# Fitting a minibinder to the N-terminal face of a chloramphenicol acetyltransferase

This site posed a mixed chemical problem. Aromatic and aliphatic side chains needed covering, but they lay among charged residues and exposed backbone groups, which are costly to take out of water without a polar partner. The target was a chloramphenicol acetyltransferase from an unclassified Sphingomonas, and the binder was a 65-residue helical miniprotein. Every structure and outcome here was computed, and none came from an assay.

Target sequence: MHSLALRRWLRERYRVDVGLYTYGCFDPWRMPGPLVIGRYCSIAKTVHSAPINHPIAAISTHPVLYERQFGVVDADLHYDSPQVIEDDVWIGHNAVILPGCRRIGRGSIIGAGAVVTRNVPRYAIVAGNPARVLRERFTPEVQAVLERSQWWQMDLAQLRDLVLRDPEFVFDPAGRAHVATAAGLASAA

Starting binder: MSKELLEEILEEFADYSDEEVEEKFIEVLPDRFSEEDPLKILRAYSEHEMQFKSLKDLFQYLKDQ

Co-folded model of the target and the binder:
């Protein structure tokens, strides 16, 4: 989960940049670069991603038209923008992340077997083929609280301190926020 | 990569701390591997990383395969 050496090797050799505490993506054959993955992601070992498409507007999609090695063109096709998987994303078994998806938002959940063809909003739960948003994990208000906390920037010791200090926030942020809102509404009583 | 290479690596790092192994891996080990070895090492790490406490555990696993 936290090898800096393997992360450096993955970044330099394969253009895959992985945040701390993320697991399941140290396989450039399944999840090739250019790819940036945040911290605390849970990625099933059967997940595949594809960062670029074959060009579809030419007479052929075959790599002879975009790779120099075949002796037909003088330049390789390059795709400079990485795919981005933000922090705290959970990607279930056998999900496929296609090039039309440039960004998977923080805190989102990708259902098992999903075929993700476009960007996924933060805190969204998506599933199916093509994947669709089923719902969000939290209301916009709770999402804002989580974003202000910046908890994914914490190391494990800091997270342990947070668990001890404010376990209701950690394990039930929605319930904690609802109690505060209900108390405000109940003021009319 | 050979079991002999993995044995040499494990012997060389036997007395190193986990942090020292991380530093030494960055500095010297990439040059000792063949072109195929990086992918094999990374895949083993990815498939079993919840079981490994250190790079030593990873190399021991690879040696035992």
């Amino acid at each position: 989960m936290h090898s800096l050496a393997l992360r450096r090797w993955l970044r330099e050799r394969y253009r895959v940049d992985v945040g701390l505490y993320t697991y399941g993506c140290f396989d450039p054959w399944r999840m090739p670069g250019p790819l940036v993955i945040g911290r605390y992601c849970s990625i099933a070992k059967t997940v595949h991603s594809a960062p670029i498409n074959h060009p579809i507007a030419a007479i052929s999609t075959h790599p002879v038209l975009y790779e120099r090695q075949f002796g037909v063109v003088d330049a390789d096709l390059h795709y400079d923008s990485p795919q981005v998987i933000e922090d705290d994303v959970w990607i279930g078994h056998n999900a496929v992340i296609l090039p039309g998806c440039r960004r998977i938002g923080r805190g989102s959940i990708i259902g098992a077997g999903a075929v993700v063809t476009r960007n996924v909003p933060r805190y969204a739960i998506v599933a199916g083929n093509p994947a669709r948003v089923l719902r969000e994990r939290f209301t916009p208000e709770v999402q804002a609280v989580l974003e202000r906390s910046q908890w994914w920037q914490m190391d494990l010791a800091q997270l342990r301190d947070l668990v001890l200090r404010d376990p209701e926030f950690v394990f039930d942020p929605a319930g904690r926020a609802h109690v505060a809102t209900a108390a405000g509404l109940a003021s009319a009583a | 990569m050979s079991k002999e290479l993995l044995e040499e690596i494990l012997e060389e790092f036997a007395d190193y701390s986990d942090e020292e192994v991380e530093e030494k891996f960055i500095e010297v080990l990439p040059d000792r591997f063949s072109e195929e070895d990086p992918l094999k090492i990374l895949r083993a790490y990815s498939e079993h990383e919840m079981q490994f406490k250190s790079l030593k555990d990873l190399f021991q696993y690879l040696k035992d395969q």

In the starting model, binder helix 2 lay along the target's N-terminal helix, around Ala5 and Trp9. Helix 3 reached across to the target loop running from Tyr23 to Arg30. Each step applied swaps to the current lead and was judged against it.

## The N-terminal helix and the neighbouring loop

Step 1 combined Glu22Tyr, Glu35Asp and Leu39Ile, and the variant's predicted grip was looser than before. Binder Glu22 had hydrogen-bonded to target Ser3 and the backbone of Leu4 and Ala5, where a carboxylate suits the free NH groups of a helix's first turn. Binder Glu35 had grazed target Arg13, and Leu39 had rested against target Pro28. The variant could not be placed reliably, so its contacts were unknown.

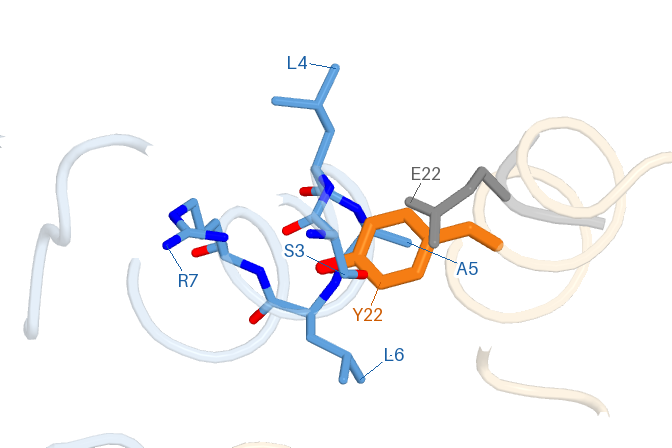
Glu22Tyr overlaid on the earlier pose near target Ser3, Leu4 and Ala5, with the old side chain gray, the new one orange and target residues blue. Each close-up shows one of several predicted models, with close polar atoms joined by dashes; a bond that most other predictions lack is treated as absent in the text.

Step 2, Ile26Leu with Glu49Gln, showed better predicted binding. On helix 2, Leu26 kept isoleucine's contacts with target Ala5 and Arg8 and also reached Trp9. On helix 3, Gln49 kept the hydrogen bonds to the target's Met1 and Gly24 backbone, added Thr22, and nestled against Met1 and Phe26 as well as Tyr23. An amide can donate as well as accept hydrogen bonds, which may have helped, though either swap could have driven the gain. This became the current lead.

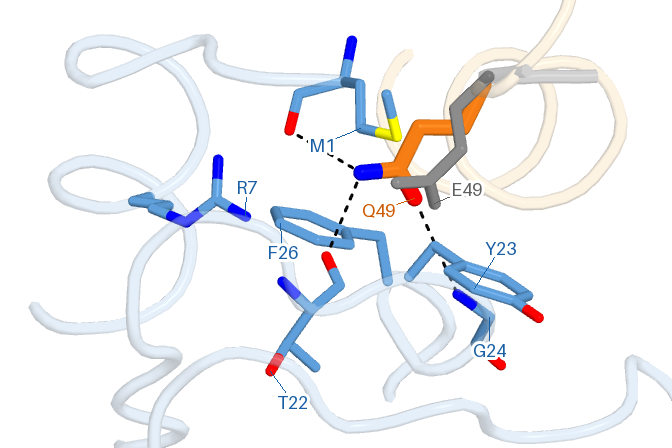
Glu49Gln beside target Met1, Thr22, Tyr23, Gly24 and Phe26.

Step 3 tried Gln49Arg and Leu58Phe, and the variant was predicted to bind far less strongly. No dependable pose emerged. Arginine may have been too long or too positive for glutamine's niche near target Arg7. Leu58, on binder helix 4, had only brushed target Leu6, but a ring there could have disturbed the binder's own packing.

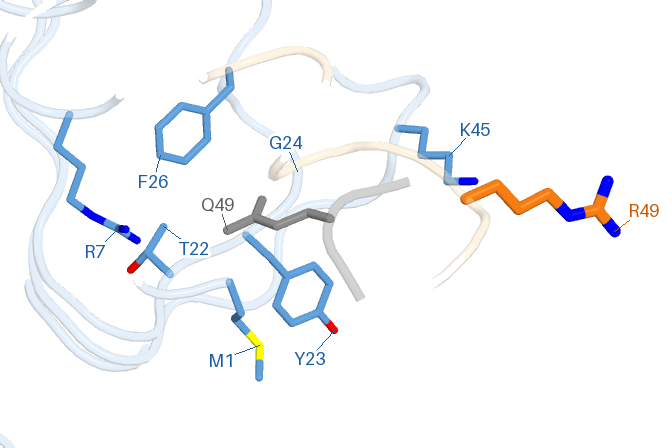
Gln49Arg overlaid on the earlier pose near target Met1, Arg7, Tyr23 and Gly24.

Step 4 paired Glu22Leu with Tyr45Glu, which I read as roughly a non-event for predicted binding. Leu22 touched target Ser3 and Leu6 but could not make glutamate's hydrogen bonds. Glu45, on helix 3, gave up tyrosine's contacts with target Leu6 and Phe26 and formed a salt bridge with Arg7. The pose shifted, binder Phe25 left target Ala5 and Trp9, and binder Glu19 took over the Leu4 and Ala5 backbone. That substitute carboxylate may explain why losing Glu22 was tolerated. The current lead stayed.

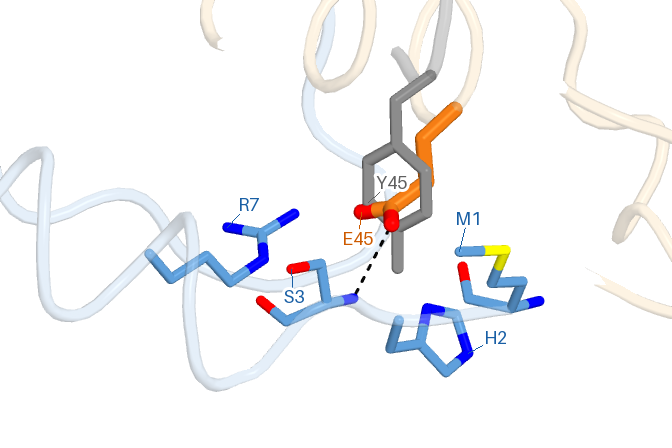
Tyr45Glu near target Met1, His2, Ser3 and Arg7, with the old binder overlaid on the new pose.

Carrying Glu22Gln and Glu35Tyr in step 5, the binder was expected to attach much less firmly. Glutamine kept Glu22's shape but removed its charge at the target helix's positive end. Tyrosine put a large ring early in binder helix 3, where Glu35 had a backbone hydrogen bond with target Arg13. Without a trustworthy pose, I could not assign the blame.

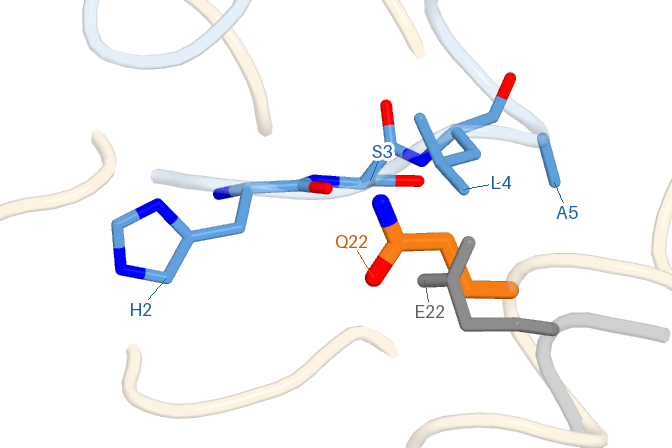
Glu22Gln overlaid on the earlier pose beside target Ser3, Leu4 and Ala5.

## Around target Trp9 and the polar rim

In step 6, Phe25Tyr and Phe33Trp left the modelled grip far looser. Binder Phe25 had covered target Ala5, Leu6 and Trp9, while Phe33, in a binder loop, also leaned on Trp9. The new placement was uncertain, but a buried hydroxyl or a larger ring could plausibly have spoiled that fit.

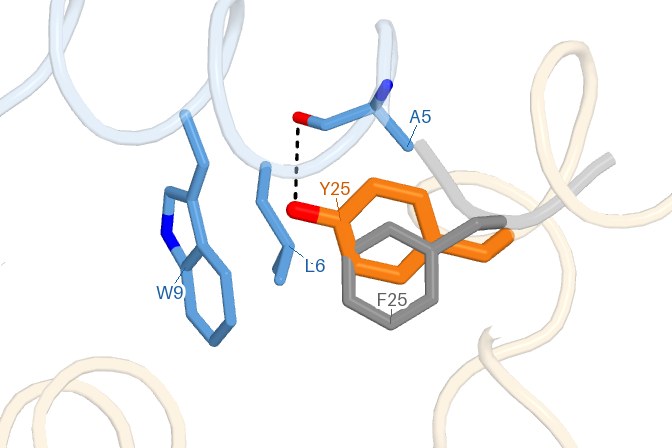
Phe25Tyr beside target Ala5, Leu6 and Trp9.

Step 7, Glu35Val with Leu58Arg, showed much poorer predicted binding and gave no reliable pose. Neither original residue had much target contact, so the interface offered little explanation. Valine is a weak helix former, and arginine put a charge where leucine may have supported the binder's core.

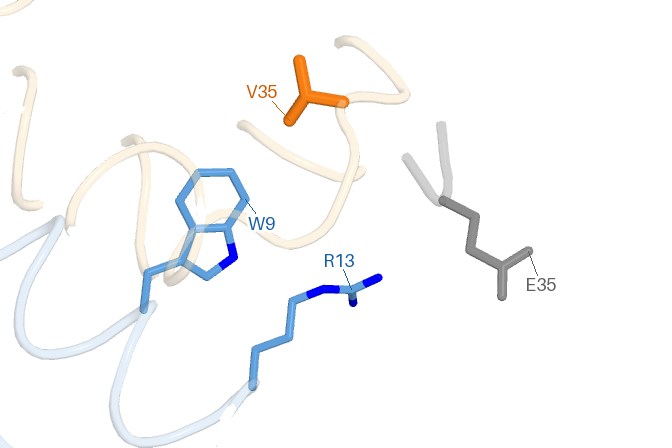
Glu35Val overlaid on the earlier pose near target Trp9 and Arg13.

With Glu22Lys and Glu47Leu, the step 8 variant was expected to bind far less strongly, and its position was unresolved. Lysine reversed the charge facing the target's Leu4 and Ala5 backbone, a likely mismatch. Leucine also removed an acid from binder helix 3 that had lain just within reach of target Lys45.

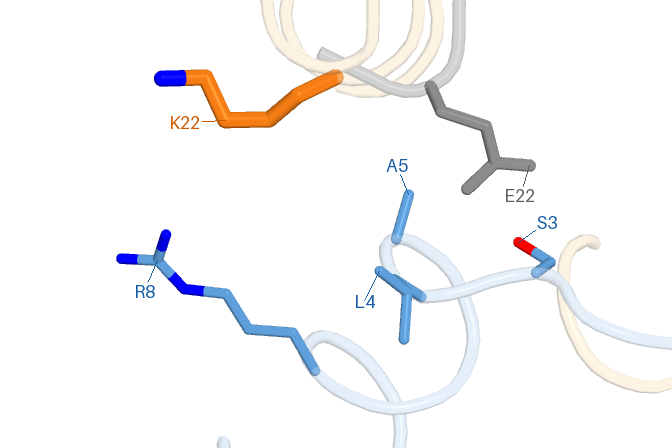
Glu22Lys overlaid on the earlier pose near target Ser3, Leu4, Ala5 and Arg8.

Step 9 brought Glu22Ser, Tyr45Arg and Gln49Met, to my eye a large loss for predicted binding. All three original residues had hydrogen-bonded to backbone near the target's N-terminus. Serine was shorter, arginine added positive charge near target Arg7, and methionine lacked the amide. No convincing complex emerged to separate those effects.

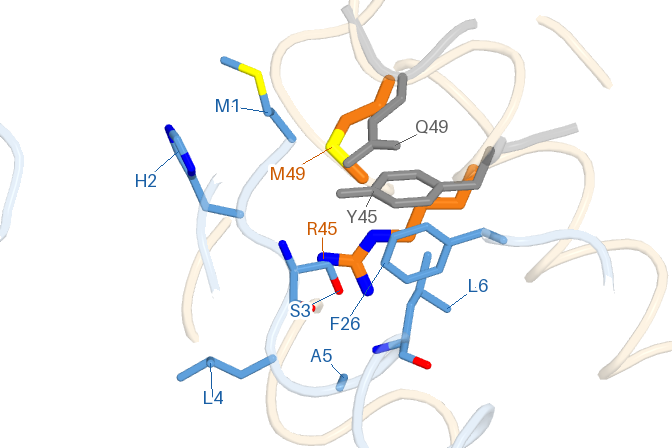
Tyr45Arg and Gln49Met overlaid on the earlier pose near target Met1, Ser3, Leu6 and Phe26.

Carrying Leu26Tyr and Phe33Tyr in step 10, the binder was predicted to attach about as firmly. Tyr26 lost target Ala5, kept Arg8 and Trp9, and hydrogen-bonded to the Trp9 backbone. Tyr33 only skimmed the indole that phenylalanine had pressed against. Gains and losses seemed to cancel, and neither swap was kept.

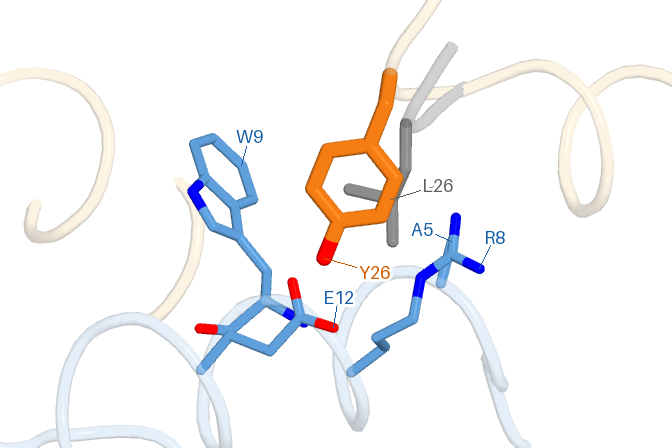
Leu26Tyr beside target Ala5, Arg8, Trp9 and Glu12.

Step 11 combined Phe25Gln, Leu26Gly and Met50Phe, and the computed grip was much looser, with no credible pose. The first two swaps stripped hydrophobic cover from target Ala5 and Trp9, and glycine may also have weakened binder helix 2. The effect of the ring at binder position 50, near target Met1, could not be separated out.

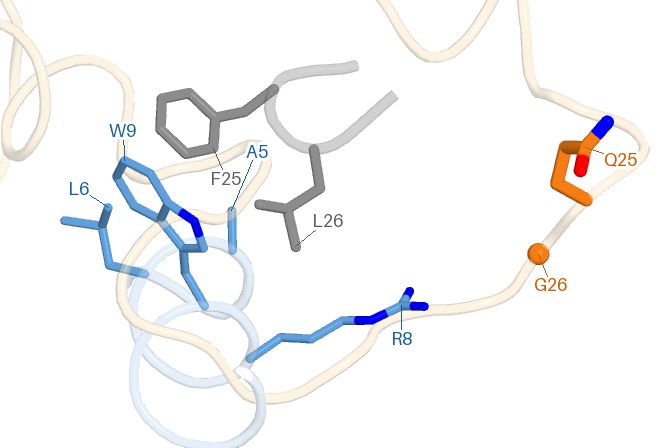
Phe25Gln and Leu26Gly overlaid on the earlier pose near target Ala5, Leu6, Arg8 and Trp9.

## Helix 3 and the surface around target Phe26

Step 12, Pro38Asp with Leu42Ile, showed far poorer predicted binding. Binder Pro38 had rested on target Trp9 and Arg13. Asp38 made an attractive-looking salt bridge with Arg13 and a hydrogen bond to Tyr14, but it also put a charge against Trp9. Ile42 traded target Leu6 for Pro28, while binder Ser46 lost its bond to the target's Phe26 backbone. I suspect that burying the charge or reshaping the hydrophobic centre cost more than the new bonds repaid.

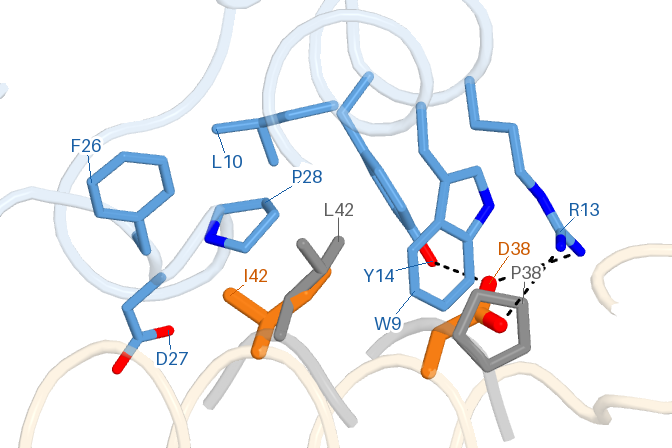
Leu42Ile and Pro38Asp among target Trp9, Arg13, Tyr14, Phe26 and Pro28.

The step 13 variant, with Ala14Glu, Leu26Val and Gln49Glu, was predicted to bind less strongly. Binder loop position 14 made no lasting target contact either way. The shorter Val26 no longer reached target Trp9, and Glu49 kept only target Tyr23 and the Gly24 backbone. This roughly undid step 2, again without isolating either position.

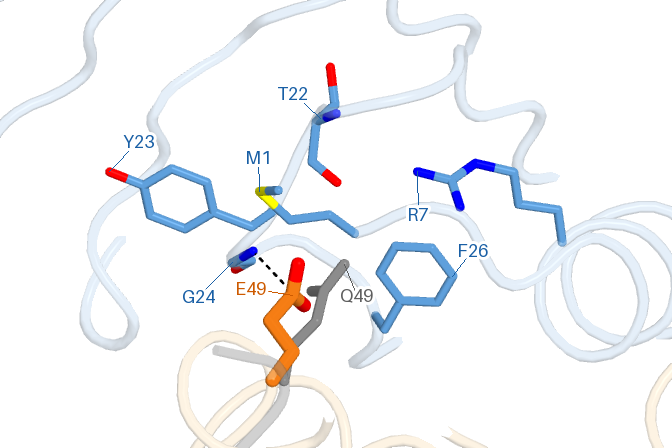
Gln49Glu near target Met1, Thr22, Tyr23, Gly24 and Phe26.

Step 14 paired Pro38Ala with Ser46Asp, which I took as a large gain for predicted binding. Binder Ser46 had hydrogen-bonded to target Arg30 and the Phe26 backbone. Asp46 engaged the backbone of Gly24, Cys25 and Phe26 and formed a salt bridge with Arg30, suggesting that the loop cradled a carboxylate well. Ala38 kept target Trp9 and let go of Arg13. Binder Gln49 lost its bond to target Thr22, while Tyr45 gained one to target Arg7. The aspartate was the likelier cause, though untested alone, and both swaps entered the current lead.

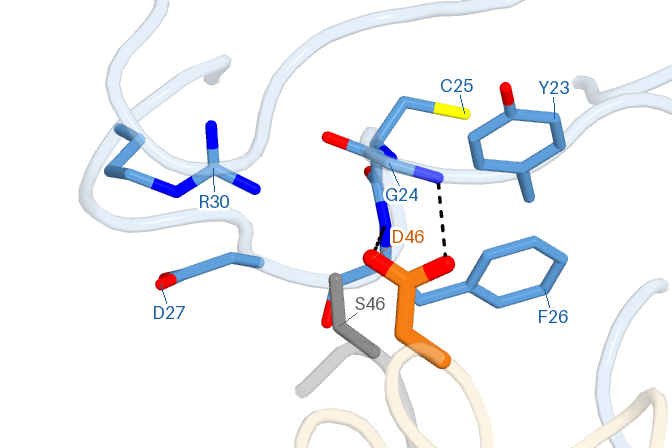
Ser46Asp beside target Gly24, Cys25, Phe26 and Arg30.

Carrying Pro30Val, Leu42Phe and Met50Phe in step 15, the binder was expected to attach more firmly. Val30, on helix 2, settled against target Trp9, which proline had hardly reached. Phe42 kept leucine's contacts with target Trp9, Leu10, Tyr14 and Phe26 and extended to Leu6. Phe50 met target Tyr23, whereas methionine had only brushed Met1 and His2. Fuller hydrophobic coverage plausibly explained the gain, and all three were kept.

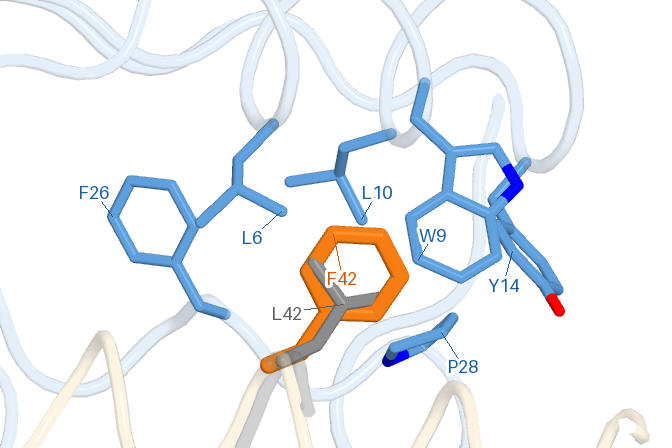
Leu42Phe among target Leu6, Trp9, Leu10, Tyr14 and Phe26.

## What this surface asked of a binder

The best design came from step 15 and carried Ile26Leu, Pro30Val, Pro38Ala, Leu42Phe, Ser46Asp, Glu49Gln and Met50Phe. Its interface was modelled confidently, and its predicted binding was far better than the starting binder's.

Final binder: MSKELLEEILEEFADYSDEEVEEKFLEVLVDRFSEEDALKIFRAYDEHQFQFKSLKDLFQYLKDQ

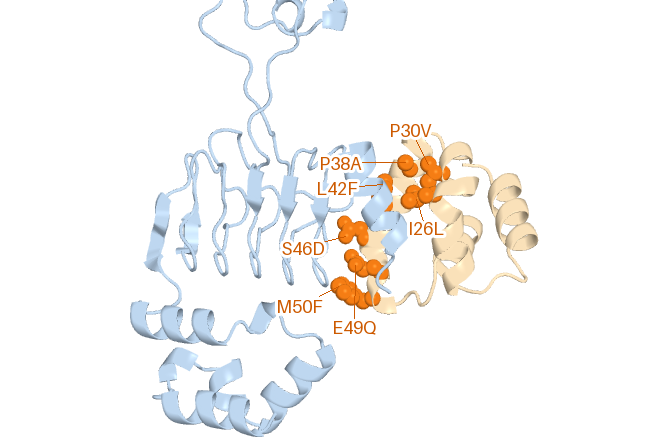
The final complex, with the target pale blue, the binder pale orange and side chains that differ from the start as orange spheres.

The predictions favored a hydrophobic centre. Binder Phe25, Leu26, Val30, Phe33, Ala38 and Ile41 surrounded target Trp9, Phe42 spanned the patch from Leu6 to Phe26, and Phe50 covered Tyr23.

Around that centre, they favored carboxylates facing target backbone: Glu22 at the start of the N-terminal helix and Asp46 in the Gly24 to Phe26 loop. Binder Tyr45 supplied both ring contact and hydrogen bonding. Glutamine was preferred at 49, although only its backbone bond to target Met1 persisted in the final model. At the rim, binder Glu35, Arg43 and Glu47 paired with target Arg13, Asp27 and Lys45, respectively.

Since swaps always came in groups, the warnings were tentative. The predictions disfavored designs with positive charge at binder positions 22, 45 or 49, polar groups at 25, small residues at 26, aspartate at 38 alongside isoleucine at 42, or changes to the lightly contacting Glu35 and Leu58.